# Tuning a minibinder against a Halorussus PKD domain-containing protein

The target is a PKD domain-containing protein from Halorussus, and the sequence used here may be a single domain of it.

Target sequence: MAEQSEAATHDDVSSGPTDVVLSSSTDRQTDPSRNSWTAGFEYAPGAPVAGNPVLFEAETASEGTDARYEWAFGDGATATGEKASHVYDSGGEHAVTVTVTSDGGETRTVRRSVTVYREVAVEVGDADADGNLAVTLRANGAFDPADAVAPESLRFGAPTALAAGSGASPVRSEARDGDLRVRVPADEAGLRSDDAPGRLAGHTTDGVPVAGTAERT

Starting minibinder, 89 residues: MSLKEKFEEVLEELVEVLEEEYGLSKEEIKKLIEFFKRTDVSPEERRERWKKYPGLIEIIIEKMDPVKEYGEMYIIFPEFLAKALEELQ

Here is the predicted structure of the unmutated complex.
């Protein structure tokens, strides 16, 4: 014997300080209409970089335009509204939540981990006779890729290939005055000539995510 | 109108706001763009600079919809801003 689908008390708390969600989300809605709306969010860019804005947009499958949106970005910062932005000052995994409150007071909380990358300057040259691109991670006063980056972690290619878990892996690497140069098979990078430049992603030896967009030289 | 063309129009509007609402000269805008292109500036310093111009991000959010469609173009924002400035003279 079951009265309803049991969804009571399953809403999670998330909206920075959690007082609103705790009081309204635990058991407000146990009727069948609870399944008639959903909440979610997307963000851009897909590989965000610390120090640059990340744009967030909530999604809801409800009729109301009067819903309330509360964001927590995982670093203590908060915002309101269906669309929001945030600038992270550090890389790593951030637990991002949006709490959507309907006109009727029902709340839904959506939580996603957002990987924020440390930006590195990247240059790409033409393919060599063996078909390998020279991809250089440039040192600066705060960061020496030769010392800090794990070359085996790197993938280079079209943004869509990287998002799919593809991209070219280095076949060689060398240090050059703090810079890290790698050679990657061009045919695995998935780049089209005359399109947007490729992207590099990977991590430091300590596991800090790094990413950069290649500039043509 | 393509997504790229729409994005470029938004960037032109951002330059106009920098001039009219924030009072920046074209030379000051170029310096701002160069600052955002530097990778030797800490993320904390870049965040503090963004705080001086809160209306820029709000214009992007207001004028560009949906977020997913513009994500990859957004990551190269300083380069598009520089191009828009060159075209405005």

The site spans strands and loops, with nonpolar target residues such as P45, P53, L55 and V87 alongside the acidic E57, D89 and E119. The binder meets it with helices 3, 4 and 5 and nearby loops.

Every structure here, like every gain, loss or neutral result, is a computational estimate rather than a measurement. Each candidate is compared with the parent sequence, the best design so far. Target residues are always labelled as such, and all others belong to the binder.

## 1. R46M and K68R

Q: What happens when R46M removes a charge from helix 3 and K68R exchanges basic residues in helix 5?

A: The result is a large predicted loss, and the parent sequence stays. In the parent, R46 lies against target G51 and forms a salt bridge with target E119, while K68 touches target E42. The candidate cannot be placed reliably on the target. Methionine's inability to form that bridge is a plausible cause, though the two substitutions are not tested separately.

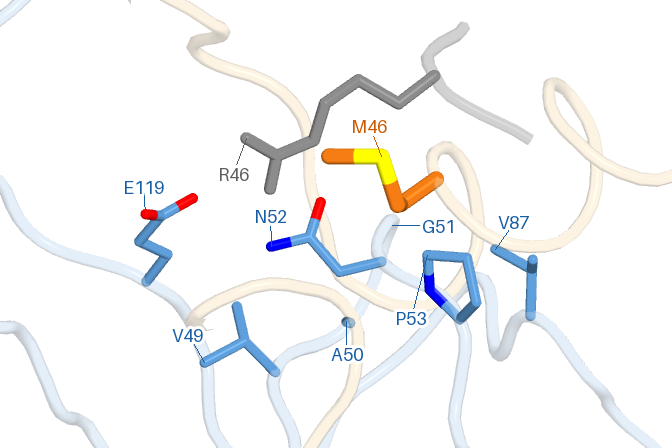
R46M laid onto the parent's pose, with the old side chain gray, the new one orange and target residues, including G51, N52 and E119, blue. Throughout, dashed lines are the polar contacts of just the one model drawn; the description keeps to bonds found in a majority of the models.

## 2. R47Q and E72L

Q: How does the binder fare with two charges removed, by R47Q in helix 3 and E72L in helix 5?

A: It suffers a large predicted loss, so neither is kept. R47 normally rests on target V87 and pairs with target D89, and E72 contacts target P159. No dependable pose emerges for the candidate. Glutamine can donate hydrogen bonds, but it may be a poor replacement for a positive charge beside aspartate.

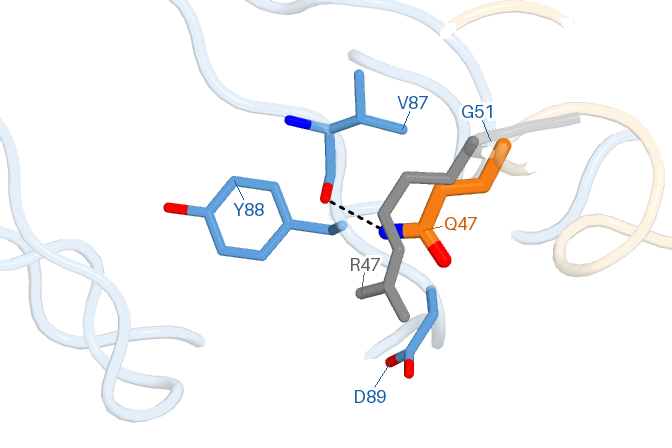
R47Q with target V87, Y88 and D89.

## 3. P66N and G71E

Q: What follows from P66N in the loop before helix 5, together with G71E within that helix?

A: A predicted gain follows, and both enter the parent sequence. Position 66 only grazes target E57, before and after. G71 hardly reaches target A44 and P45, whereas E71 sits against target P45 and hydrogen-bonds to the backbone of target G46. Y70 also gains contact with target P45 and a bond to the backbone of target P53, and the M64 backbone bonds to target K83.

Glutamate offers more reach and suits a helix better than glycine, although removing the proline could also help the loop settle.

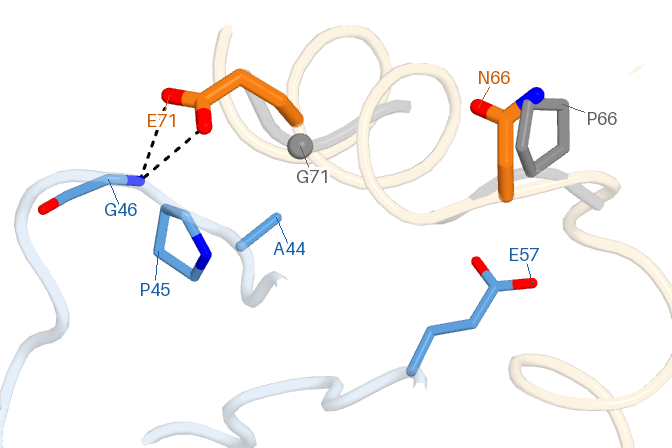
G71E and P66N with target A44, P45, G46 and E57.

## 4. M64Q and E71V

Q: What if M64Q makes the same loop more polar while E71V makes helix 5 less so?

A: The prediction is essentially unchanged, and the parent is retained. Where M64 bonds to target K83 through its backbone, Q64 contacts target L55 and K83 and bonds to the backbone of target F56 and A84. V71 still touches target P45 but cannot bond to target G46. The binder shifts, and V67 loses its backbone bond to target E57. New and lost interactions may roughly cancel.

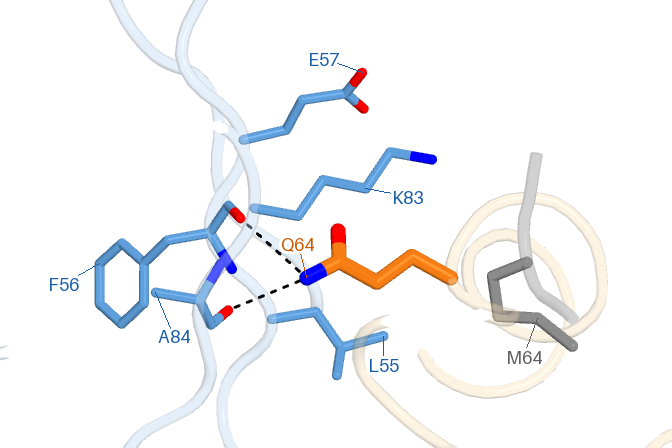
M64Q with target L55, F56, K83 and A84.

## 5. P43H and P78L

Q: What comes of replacing two prolines, with P43H in helix 3 and P78L in helix 5?

A: A large predicted loss rules the pair out. H43 keeps the proline's contacts with target A50 and D89 and adds target R118. P78 brushes target E215, while L78 finds no stable partner. D40 also parts from target N140, and I61 from target S85. These modest changes do not readily explain so large a loss.

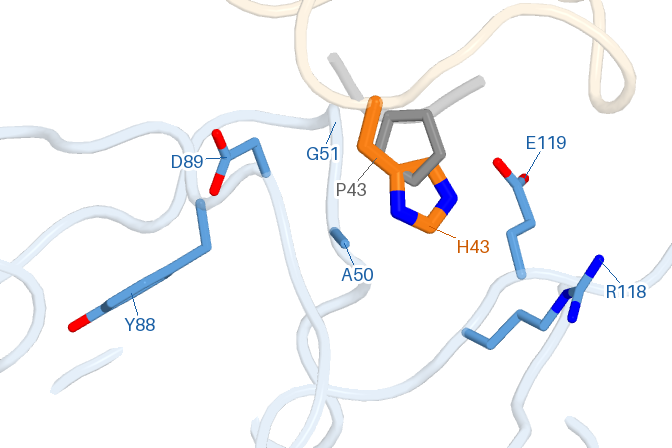
P43H with target A50, D89 and R118.

## 6. Y70K and E71I

Q: How do the neighboring substitutions Y70K and E71I in helix 5 affect the design?

A: They bring a large predicted loss and are discarded. Y70 covers target A44, P45 and L55 and bonds to the backbone of target P53, while E71 engages target P45 and G46. Neither replacement holds a lasting contact. The binder moves, and M64 and V67 lose their backbone bonds to the target. A flexible, charged lysine probably suits this nonpolar patch less well than an aromatic ring.

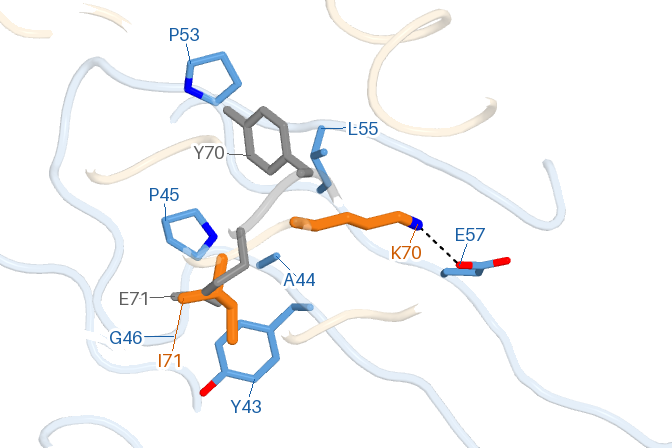
Y70K and E71I with target A44, P45, G46, P53 and L55.

## 7. R46T and E71F

Q: What is the effect of a shorter side chain in helix 3, R46T, with an aromatic one in helix 5, E71F?

A: The predicted loss is large, and the parent stands. In this parent, R46 hydrogen-bonds to target N52 and E71 to the backbone of target G46. The candidate's placement is too uncertain to assign new contacts. Threonine may be too short to replace arginine, and phenylalanine cannot reproduce glutamate's hydrogen bond.

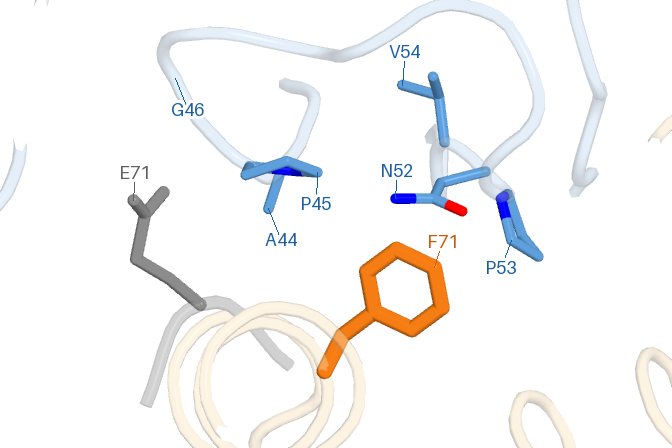
E71F laid onto the parent's pose, with target A44, P45 and G46.

## 8. P43L and Y74I

Q: Where do two branched hydrophobic residues lead, through P43L in helix 3 and Y74I in helix 5?

A: They lead to a large predicted loss, and both are dropped. P43 nestles against target A50 and D89, and Y74 touches target P45 and bonds to target N52. With no trustworthy pose for the candidate, the cause stays open. Candidate 5 also replaces P43, hinting that proline's compact, rigid shape matters there.

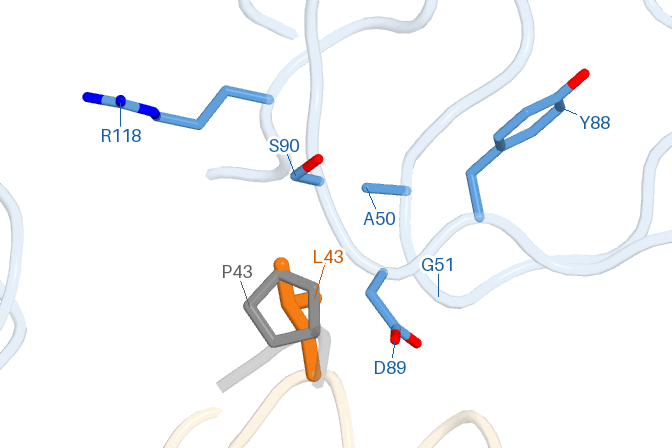
P43L with target A50, Y88 and D89.

## 9. W50F and Y70L

Q: What happens when W50F in helix 3 and Y70L in helix 5 keep both positions hydrophobic but smaller?

A: This candidate shows a large predicted loss and is set aside. F50 keeps tryptophan's contact with target P53 but loses target V87 and the bond to the backbone of target G51. Of tyrosine's partners, L70 retains only target L55. Y74 now bonds to the backbone of target P53, giving up its bond to target N52.

Hydrophobicity alone seems insufficient. Tryptophan and tyrosine each combine a broad ring with a hydrogen-bond donor, and neither replacement supplies both.

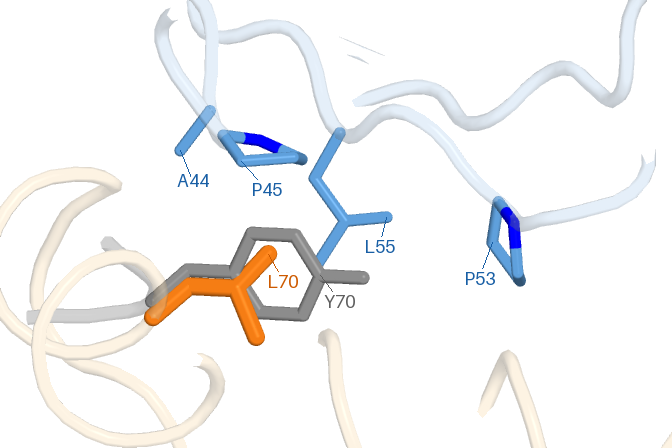
Y70L with target A44, P45, P53 and L55.

## 10. E71D and Y74W

Q: How does helix 5 respond to a shorter acid, E71D, and a larger ring, Y74W?

A: The predicted effect is neutral, so the parent carries on. D71 touches target A44 in place of glutamate's interactions with target P45 and G46. W74 loses tyrosine's bond to target N52 but spreads over target P45, N52 and P53. Broader packing may offset the missing hydrogen bonds.

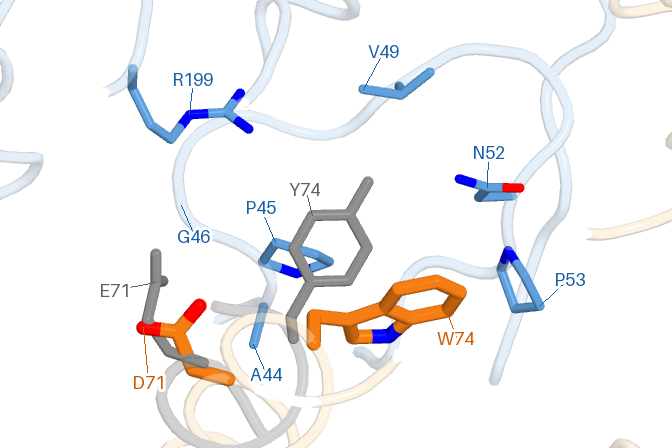
Y74W and E71D with target A44, P45, N52 and P53.

## 11. Y74T and I75M

Q: What about a small polar residue beside a flexible nonpolar one, Y74T and I75M, in helix 5?

A: Together they give a predicted gain and define the new parent sequence. T74 stays against target P45 and switches its hydrogen bond from target N52 to target R199. Where I75 touches only target P159, M75 also reaches target P197, G198, R199 and T213. Methionine's long, unbranched chain appears to fit this additional surface, perhaps helped by its smaller neighbor, but the credit belongs to the pair.

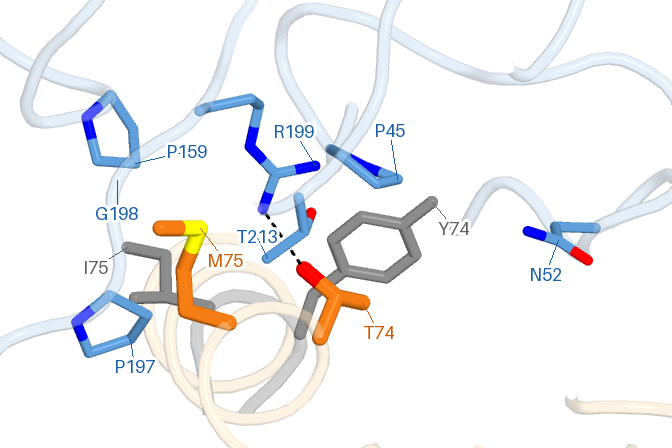
I75M and Y74T with target P45, P159, P197, R199 and T213.

## 12. I61V and I76L

Q: What do the conservative substitutions I61V in helix 4 and I76L in helix 5 produce?

A: They produce a predicted gain, and both are carried forward. V61 preserves the backbone bond and contact with target K83, while trading target A84 and S85 for target L55. L76 only skims target P197, which I76 contacts more fully. Elsewhere, Y70 settles onto target P53 and P78 onto target T213. A subtle improvement in overall fit may be responsible, since the local contacts offer no clear explanation.

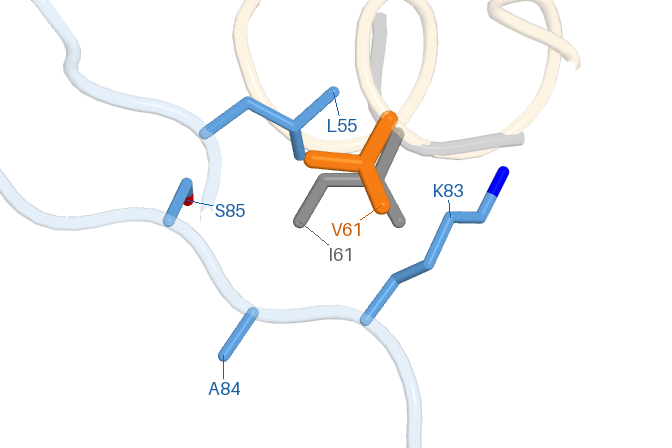
I61V with target L55, K83, A84 and S85.

## 13. R47E and M75Q

Q: What results from reversing a charge in helix 3 with R47E and adding polarity to helix 5 with M75Q?

A: The outcome is a predicted loss, leaving the parent in place. E47 still touches target V87 and D89 but forfeits arginine's salt bridges with target D75 and D89. Q75 holds none of methionine's contacts. E71 also loses the salt bridge it makes with target R199 in the parent. Both an acid among acids and a polar amide at a packing position could contribute.

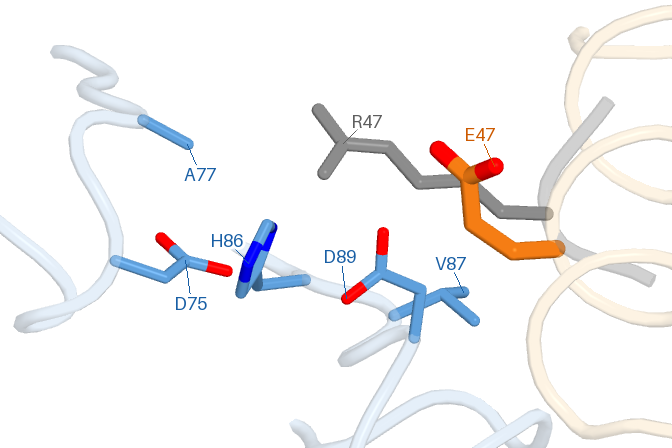
R47E with target D75, V87 and D89.

## 14. R46Q and E71L

Q: How does the design fare with uncharged residues from R46Q in helix 3 and E71L in helix 5?

A: It takes a large predicted loss, and neither is adopted. Q46 keeps contact with target G51 but lacks arginine's bonds to target N52 and E119. L71 lies on target P45 and L55, without glutamate's bonds to target G46 and R199. The pose shifts, and T39 and D40 lose target contacts too.

Every candidate replacing R46 loses heavily, while some replacing E71 are neutral, making R46 the stronger suspect.

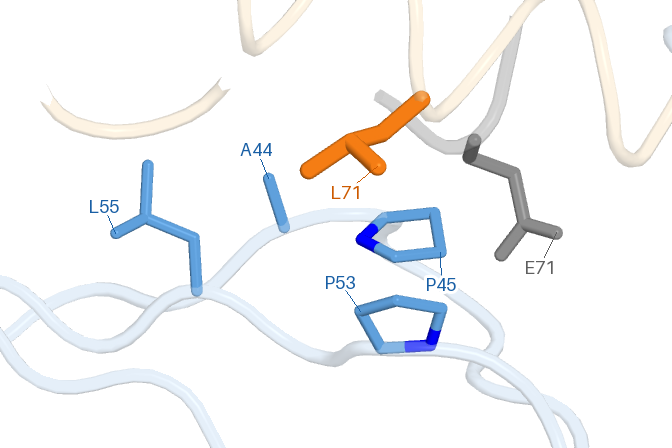
E71L with the old binder laid onto the new pose, beside target A44, P45, P53 and L55.

## 15. E44S and V61T

Q: What do two small hydroxyl-bearing residues bring, through E44S in helix 3 and V61T in helix 4?

A: Neither a gain nor a loss is predicted, and the parent is kept. S44 has only a glancing contact with target D89, against which E44 rests. T61 retains the backbone bond to target K83, exchanges target L55 for target A84 and adds a hydrogen bond to target S85. Threonine's similarity in shape to valine may explain the tolerance.

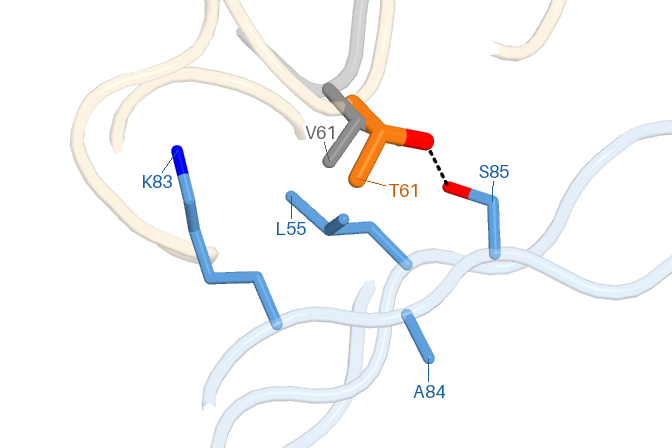
V61T with target L55, K83, A84 and S85.

## What this target wants from a binder

Candidate 12 is the best design overall, with a large predicted gain over the start and a confidently modelled interface. It carries I61V, P66N, G71E, Y74T, I75M and I76L.

Final sequence: MSLKEKFEEVLEELVEVLEEEYGLSKEEIKKLIEFFKRTDVSPEERRERWKKYPGLIEIIVEKMDNVKEYEEMTMLFPEFLAKALEELQ

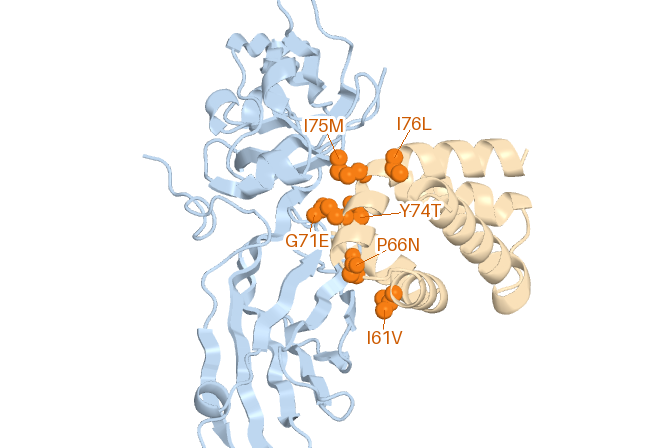
The final complex, with the target pale blue, the binder pale orange and side chains that differ from the start as orange spheres.

Because substitutions come in pairs, preferences at single positions are inferences. In helix 3, the predictions favor a compact P43, arginine at 46 facing target E119, and arginine at 47 facing target D75 and D89. Around target P53, they favor W50 and Y70, rings that both pack and hydrogen-bond to the target's backbone.

Along the target's strands, V61, M64 and V67 combine backbone bonds with packing on target L55, and threonine also serves at 61. In helix 5, the predictions favor E71, a small polar T74 and a flexible nonpolar M75 around target R199, with some latitude at 71 and 74.

They disfavor removing or reversing the arginine charges, replacing P43, stripping positions 50 and 70 of their hydrogen-bonding rings, and making position 75 polar.